The target is an Lrp/AsnC family transcriptional regulator from Pseudomonadota.

Target sequence: MEAAEQVPELSAQDKKILKALQEDGRLSNADLAKKVGLSPSACWNHTRRLFDSGVIKGVHALVDPKAVQRETAVLVGIVLDRSTQDSFADFAKAARALPQVLECFLVAGEVDYFLKIRVRDLNAFNRFHSEKILALPGVRQVRTFFVLDEIKTDGLLAF

Starting binder sequence: SDDENLTEEEKPERDRQLSLGWMLRNDAMHIMEAIAKGGDLDKIIEDYKDFAAHSKDFVENYKDSPSSSVQAMRQELIDLIPEVKGLILAQ

Modelled complex:
């Protein structure tokens, strides 16, 4: 697609819109325009383009995990058995389907993937580990890191 | 609903389109609040003209969306345009 070949250059006005919306995604167009120093029409045109192009990926609520019985966070390093050609693709597909897995990263280093997992408590993690993590395709080793404290989460991009 | 049948590629598009629609709905809500509080009528009319123009742009740009949620948002904005105008004219 032609649009995918050209990375759109962000104007200073685009950056102001992005920063404002990172801080408050519920701004109306009129309030956003005022905050960033644009006319309502210019603000609408810039903002619509930023949404349409996918520069803004979406607007969503941040949910407190404690309020929904998902307090326990665990980071899991996965080492895959590399004896099969499709093991990475099969793992990624399976991991993508697990709702307890909030993030899955292919990494360079001693492990192949890192997973960020949220469950109710340690017992729920042990069941998830034995029933789902170990059943993921190609898993050779699992390295578990229980999160003791969350110092900073939901950080905004600086730019 | 049709949203249950959206592809994984279509779901982020729906989410982005809904976010734009919510932004315009918030403009309408602020205009209606200003009317209710007896605000500056000249400013209210100016804000309404912007809201109506941007809502018409939304309605046209996303007329072919496969998302039932986006189609519902389009209809909500279609309905809000004359509703807010009517409140202004009643002043």
């Amino acid at each position: 697609m032609e649009a995918a070949e050209q990375v759109p250059e962000l104007s200073a006005q685009d950056k102001k819109i992005l920063k404002a919306l990172q801080e408050d995604g519920r701004l109306s167009n009129a309030d956003l325009a005022k905050k960033v120093g644009l006319s309502p029409s210019a603000c609408w045109n810039h903002t619509r383009r930023l949404f349409d192009s996918g520069v803004i990926k979406g607007v969503h609520a941040l949910v407190d995990p404690k309020a929904v019985q998902r307090e326990t966070a665990v980071l899991v390093g996965i080492v895959l058995d590399r004896s099969t050609q499709d093991s990475f693709a099969d793992f990624a597909k399976a991991a993508r389907a697990l709702p307890q897995v909030l993030e899955c990263f292919l990494v360079a280093g001693e492990v192949d993937y890192f997973l960020k997992i949220r469950v109710r408590d340690l017992n729920a993690f042990n069941r998830f580990h034995s029933e789902k993590i170990l059943a993921l395709p190609g898993v050779r080793q699992v390295r578990t890191f229980f999160v003791l404290d969350e110092i900073k989460t939901d950080g905004l991009l600086a730019f | 609903s049709d949203d249950e049948n959206l592809t994984e590629e279509e779901k982020p598009e729906r989410d982005r389109q809904l976010s734009l629609g919510w932004m315009l709905r918030n403009d309408a809500m602020h205009i209606m609040e200003a009317i209710a509080k007896g605000g500056d009528l000249d400013k209210i009319i100016e804000d309404y003209k912007d809201f109506a123009a941007h809502s018409k742009d939304f309605v046209e740009n996303y007329k072919d969306s496969p998302s039932s949620s986006v189609q519902a948002m389009r209809q909500e904005l279609i309905d809000l345009i004359p509703e807010v105008k009517g409140l202004i004219l009643a002043q």

Every structure and every effect on binding described here is a computer prediction, not a measurement.

## Candidate 1: S55A

Ser55, in the binder's second helix, makes no steady contact with the target. Is any binding penalty predicted from S55A?

None; the prediction is a bonus, and S55A enters the working design. Ala55 makes no steady contact either, and binder Asp15 eases away from target His60. The contacts do not explain the gain, though alanine may steady the helix.

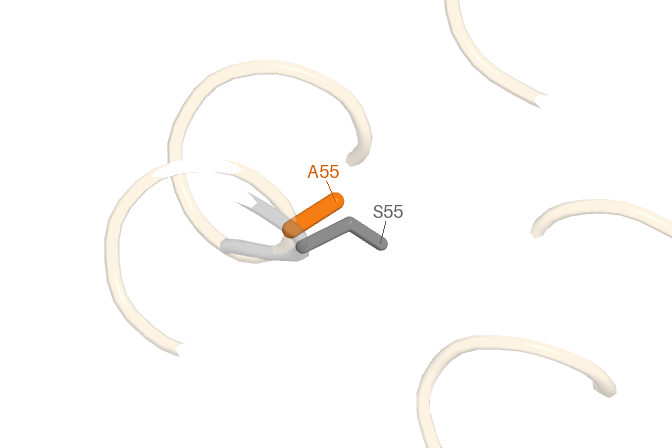
S55A, with no target residue near enough to draw; close-ups show the old side chain in gray, the new one in orange and target residues in blue. In every panel, a dashed line is a polar contact in that particular model; only those that persist from model to model count as bonds in the text.

## Candidate 2: E13Q

Glu13, in the binder's first helix, has no lasting contact with the target. Is the E13Q variant expected to keep, gain or lose binding?

It is expected to gain, and E13Q is carried forward. Gln13 also stays off the target. The mutation removes a negative charge, but no contact accounts for the benefit.

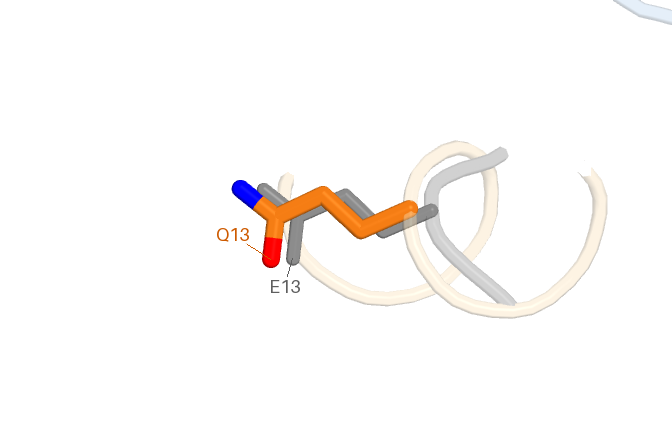
E13Q, with no target residue close enough to be drawn.

## Candidate 3: R16Y and D57V

Binder Arg16 hydrogen-bonds to the backbone of target Phe51 and lies against Phe51, Gly54 and Lys57. Binder Asp57 hydrogen-bonds to target Trp44 and forms a salt bridge with Arg48. Consider R16Y with D57V. Does the pair raise, lower or preserve predicted binding?

It lowers it sharply, and both mutations are dropped. The binder can no longer be placed reliably. Valine cannot make aspartate's polar bonds, and tyrosine lacks arginine's flexible reach, so either could be responsible.

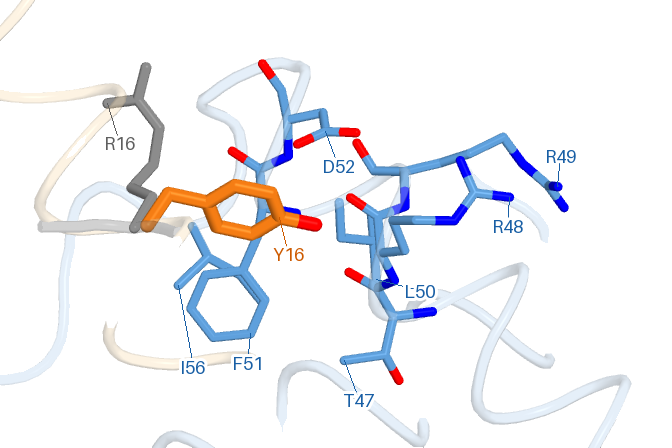
R16Y, laid onto the earlier design's pose, with target residues including Arg48, Phe51 and Asp52.

## Candidate 4: L20V

Leu20, in the binder's first helix, nestles among target Trp44, Thr47, Arg48 and Phe51. Does L20V carry a predicted binding penalty?

Yes, a large one, so Leu20 stays. No dependable binding mode emerges. Valine is shorter and branches next to the backbone, so it probably fills this hydrophobic patch poorly.

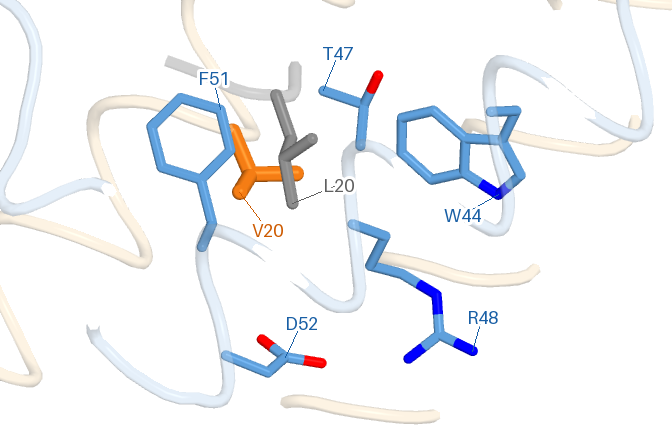
L20V beside target Trp44, Thr47, Arg48, Phe51 and Asp52.

## Candidate 5: L24W

One helical turn along, binder Leu24 rests against target Trp44. Should the L24W variant be expected to keep, gain or lose binding?

It is expected to lose a great deal and is set aside. Its position on the target becomes uncertain. The bulky indole ring may not fit the space that leucine occupies beside Trp44.

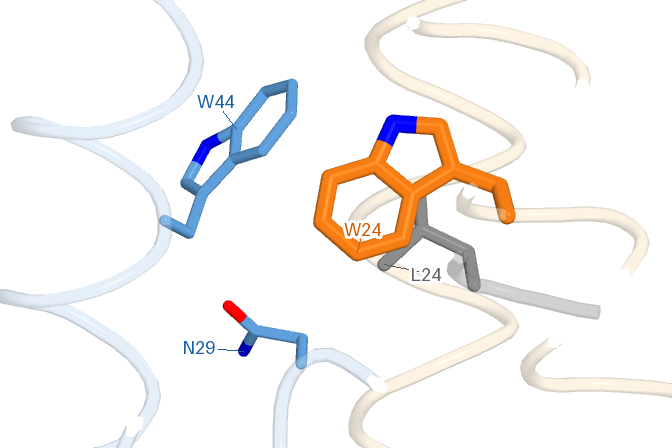
L24W with target Asn29 and Trp44.

## Candidate 6: L20I, L24F and N61W

Binder Leu20 sits against target Trp44, Thr47, Arg48 and Phe51, and Leu24 against Trp44. Asn61, in the second helix, only grazes target Arg48. Consider L20I, L24F and N61W together. Do they raise, lower or preserve modelled binding?

They lower it greatly, and none is kept. The model finds no convincing arrangement of the complex. Blame cannot be assigned, but altered branching at 20 and a ring at 24 echo the previous two candidates, suggesting that shape matters as well as hydrophobicity.

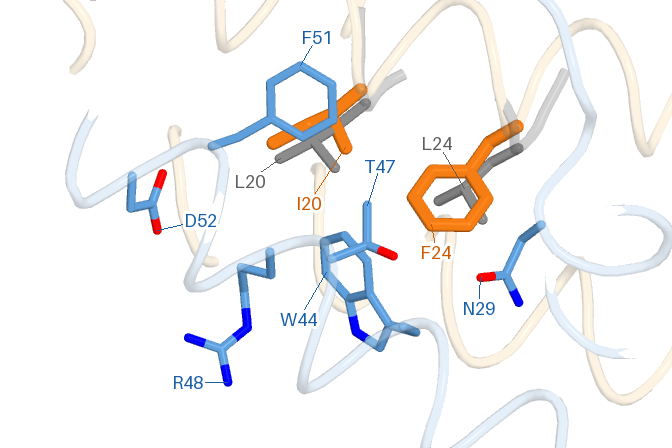
L20I and L24F among target residues including Asn29, Trp44, Arg48 and Phe51.

## Candidate 7: D27H

Asp27, in the binder's first helix, fits against target Ser28 and Asn29, hydrogen-bonding to Ser28 and to the backbone of Asn29 and Ala30. Any predicted binding penalty from D27H?

Yes, a severe one, and the working design is unchanged. The variant has no trustworthy placement. A carboxylate suits the exposed backbone NH groups at the start of a target helix, and histidine probably cannot cap them in the same way.

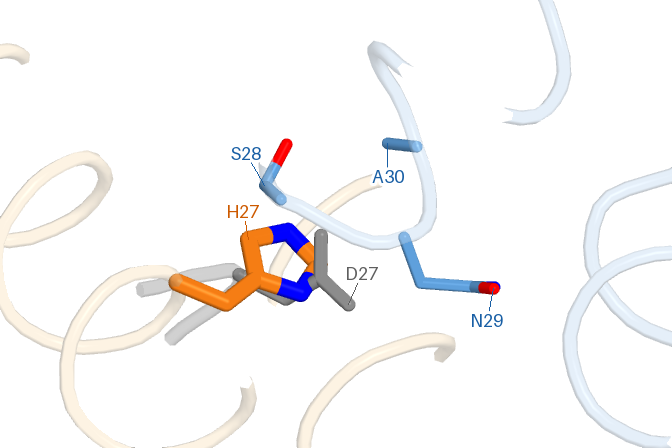
D27H next to target Ser28, Asn29 and Ala30.

## Candidate 8: D15Y

Asp15, in the binder's first helix, just brushes target His60. Is the D15Y variant likely to keep, gain or lose binding in the model?

It is likely to lose binding and is not adopted. Tyr15 does settle against His60, while binder Ser19 gains a hydrogen bond to the backbone of target Val59 and binder Met23 reaches target Leu21. However, binder Phe58 loses its contact with target Trp44. The binder may tilt toward one edge of the site at the expense of the other.

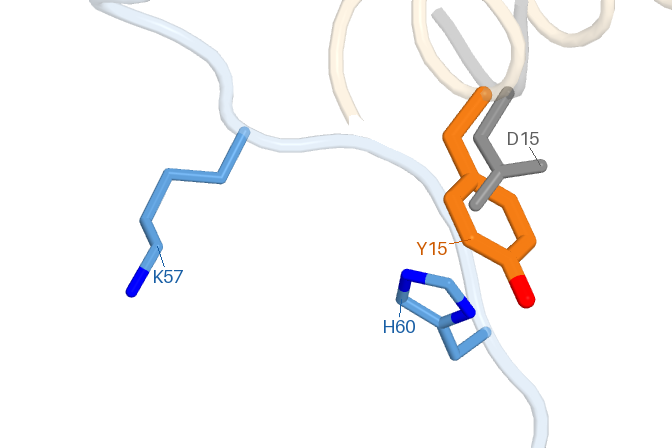
D15Y with target Lys57 and His60.

## Candidate 9: M23E, N26R and D27A

Binder Met23 lies against target Ser28, Asn29 and Thr47. Binder Asn26 touches Ser28 and hydrogen-bonds to the backbone of target Arg26, while Asp27 bonds to the target's Ser28–Ala30 stretch. Consider M23E, N26R and D27A. Is predicted binding raised, lowered or preserved?

It is lowered steeply, and all three are discarded. No reliable complex is modelled. Losing the Asp27 carboxylate could be enough, though putting charges at 23 and 26 may also hurt.

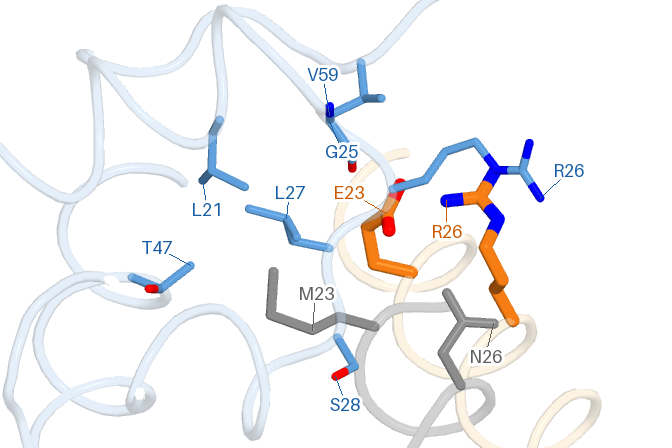
M23E and N26R with target residues including Leu21, Arg26, Ser28 and Thr47.

## Candidate 10: D57K

From the binder's second helix, Asp57 hydrogen-bonds to target Trp44 and pairs with Arg48. Does the model predict a binding penalty from D57K?

Yes, a heavy one, so Asp57 remains. Where the variant would sit is unclear. Lysine cannot accept the hydrogen bond and would bring a positive charge up to Arg48. Like valine earlier, it probably fails to replace the carboxylate.

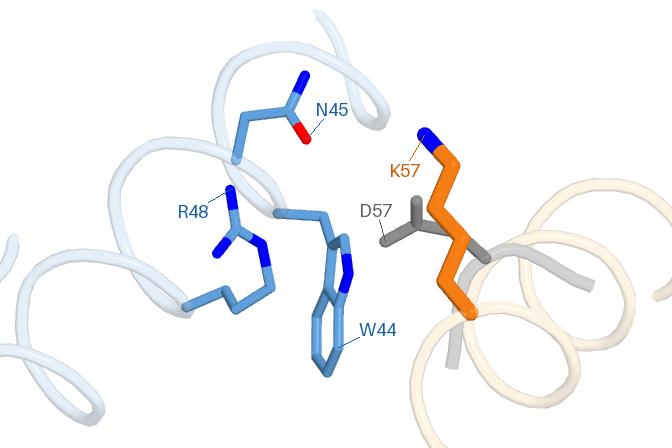
D57K near target Trp44, Asn45 and Arg48.

## Candidate 11: K43Q, F58Y and E83Q

Binder Phe58, in the second helix, leans on target Trp44. Lys43 in the same helix and Glu83 in the third make no steady target contact. Is a variant with K43Q, F58Y and E83Q expected to keep, gain or lose binding?

It is expected to gain, and all three join the working design. Tyr58 preserves the aromatic contact with Trp44, and both glutamines stay clear of the target. No new contact explains the improvement, and no single mutation can be credited.

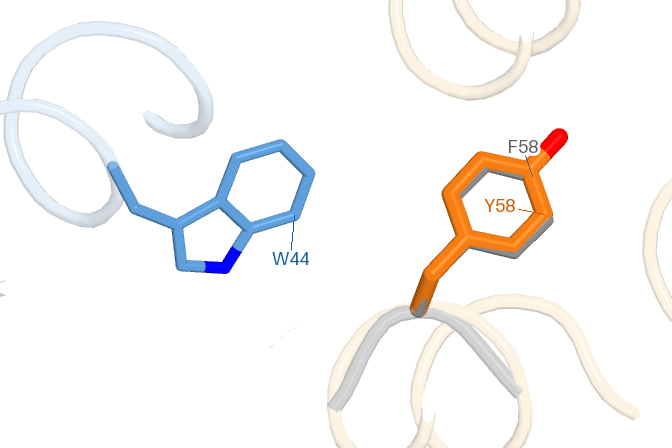
F58Y beside target Trp44.

## Candidate 12: L20W and N26Q

Binder Leu20 fills the patch formed by target Trp44, Thr47, Arg48 and Phe51. Binder Asn26 meets target Ser28 and bonds to the backbone of Arg26. Consider L20W with N26Q. Do they raise, lower or preserve computed binding?

They lower it drastically, and neither is retained. The model cannot dock the variant with confidence. Tryptophan may overfill a patch suited to leucine, and the longer glutamine may misplace the hydrogen bond; the two effects cannot be separated.

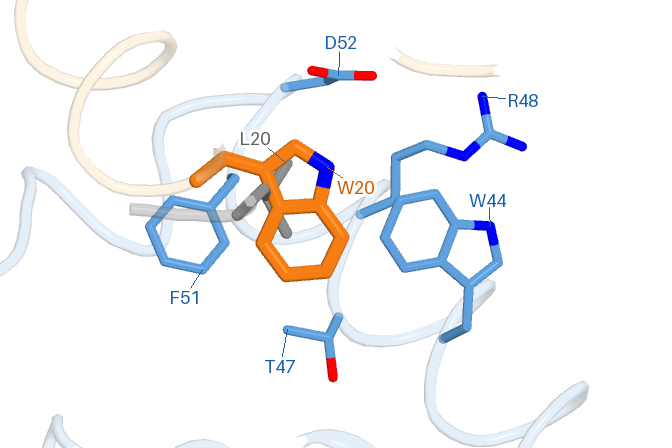
L20W among target Trp44, Thr47, Arg48, Phe51 and Asp52.

## Candidate 13: D15E and Y62I

Binder Asp15 makes only glancing contact with target His60. Tyr62, in the binder's second helix, rests on target Asp52 and hydrogen-bonds to it. Any predicted penalty from D15E with Y62I?

Yes, a large one, and the pair is rejected. The binding mode is no longer well defined. Isoleucine has no hydroxyl to offer Asp52, making Y62I the likelier cause, although neither mutation is tested alone.

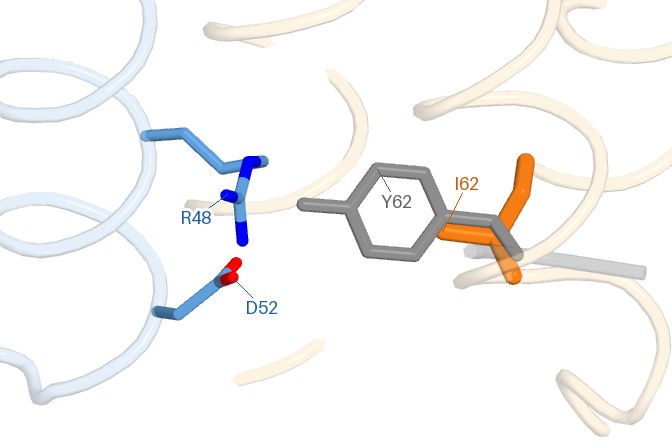
Y62I with target Arg48 and Asp52.

## Candidate 14: H30N and H54F

His30, in the binder's first helix, skims target Ser28 and Asp31. His54, in the second, lies against target Pro40 and Trp44. With H30N and H54F, is the binder expected to keep, gain or lose binding?

It is expected to gain, and both mutations are taken up. Asn30 skims the same residues, while Phe54 keeps Pro40 and Trp44 and also reaches target Ser41. Binder Ser19 loses touch with target Val59. A less polar ring plausibly suits the proline and tryptophan surfaces, but H30N may share the credit.

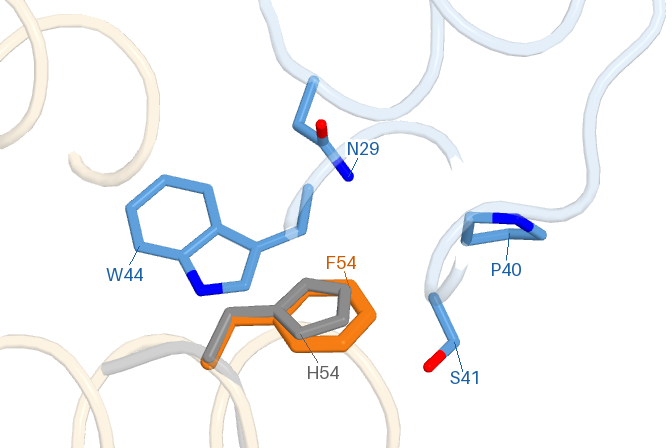
H54F with target Asn29, Pro40, Ser41 and Trp44.

## Candidate 15: L24M

Binder Leu24 still sits against target Trp44. Consider L24M. Does it raise, lower or preserve predicted binding?

It lowers it, though less than tryptophan did, and Leu24 stays. Met24 touches target Asn29 as well as Trp44, binder Ser19 regains target Val59, and binder Asn30 hydrogen-bonds to target Ser28. These added contacts do not explain the loss. Compact leucine may simply fit better than either a flexible chain or a large ring.

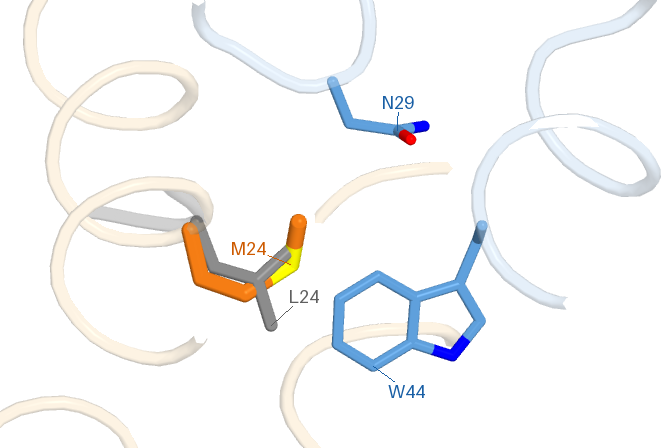
L24M with target Asn29 and Trp44.

## Candidate 16: D27L

Binder Asp27 hydrogen-bonds to target Ser28 and the backbone of Asn29 and Ala30. Is a binding penalty predicted from D27L?

Yes, a steep one, and Asp27 is retained. The variant finds no credible placement. Leucine resembles aspartate in shape but its side chain cannot hydrogen-bond, which, with the histidine and alanine variants, suggests that the carboxylate is what counts.

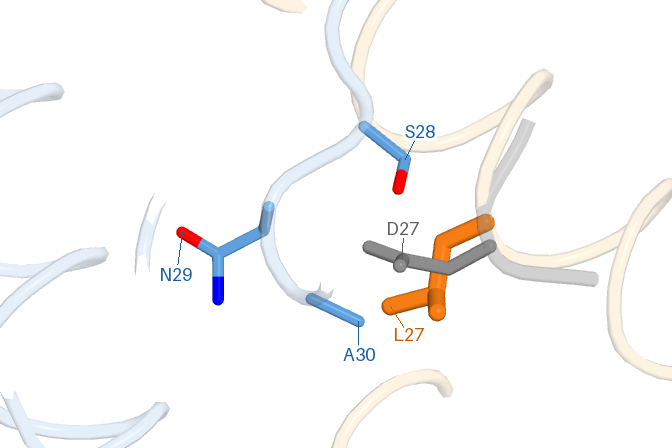
D27L next to target Ser28, Asn29 and Ala30.

## What the target wants

The best design overall is candidate 14, carrying E13Q, H30N, K43Q, H54F, S55A, F58Y and E83Q. It is predicted to bind far better than the starting binder, with a confidently modelled interface.

Final binder sequence: SDDENLTEEEKPQRDRQLSLGWMLRNDAMNIMEAIAKGGDLDQIIEDYKDFAAFAKDYVENYKDSPSSSVQAMRQELIDLIPQVKGLILAQ

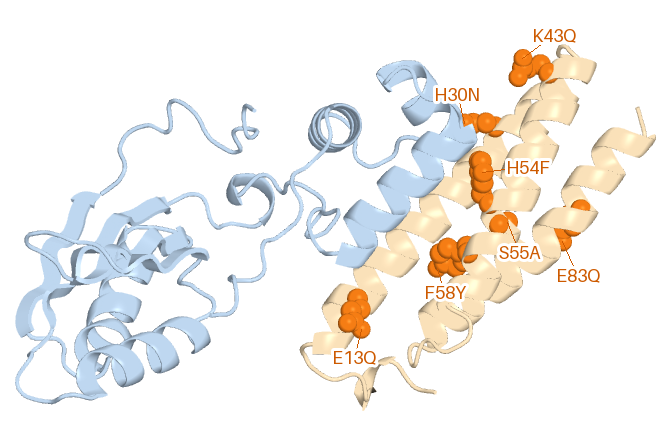
The final complex, with the target in pale blue, the binder in pale orange and the side chains that differ from the start as orange spheres.

The predictions favor a closely fitted hydrophobic center around target Trp44 and Phe51. That means leucine at binder positions 20 and 24, with aromatic rings at 54 and 58 against Trp44. Binder Met23 and Ser19 extend this surface, and Asp50 meets target Pro40.

Around that center, they favor aspartate at binder position 27 for the target's Ser28–Ala30 stretch, and at 57 for target Trp44 and Arg48. Binder Arg16, Asn26 and Tyr62 hydrogen-bond to target Phe51, Arg26 and Asp52 respectively, and look worth keeping, though each is changed only alongside other mutations.

The predictions argue against resizing or reshaping either leucine, removing either key carboxylate, or placing tyrosine at binder position 15. Added contacts do not guarantee better predicted binding, while mild changes away from the interface, such as S55A and E13Q, can improve it.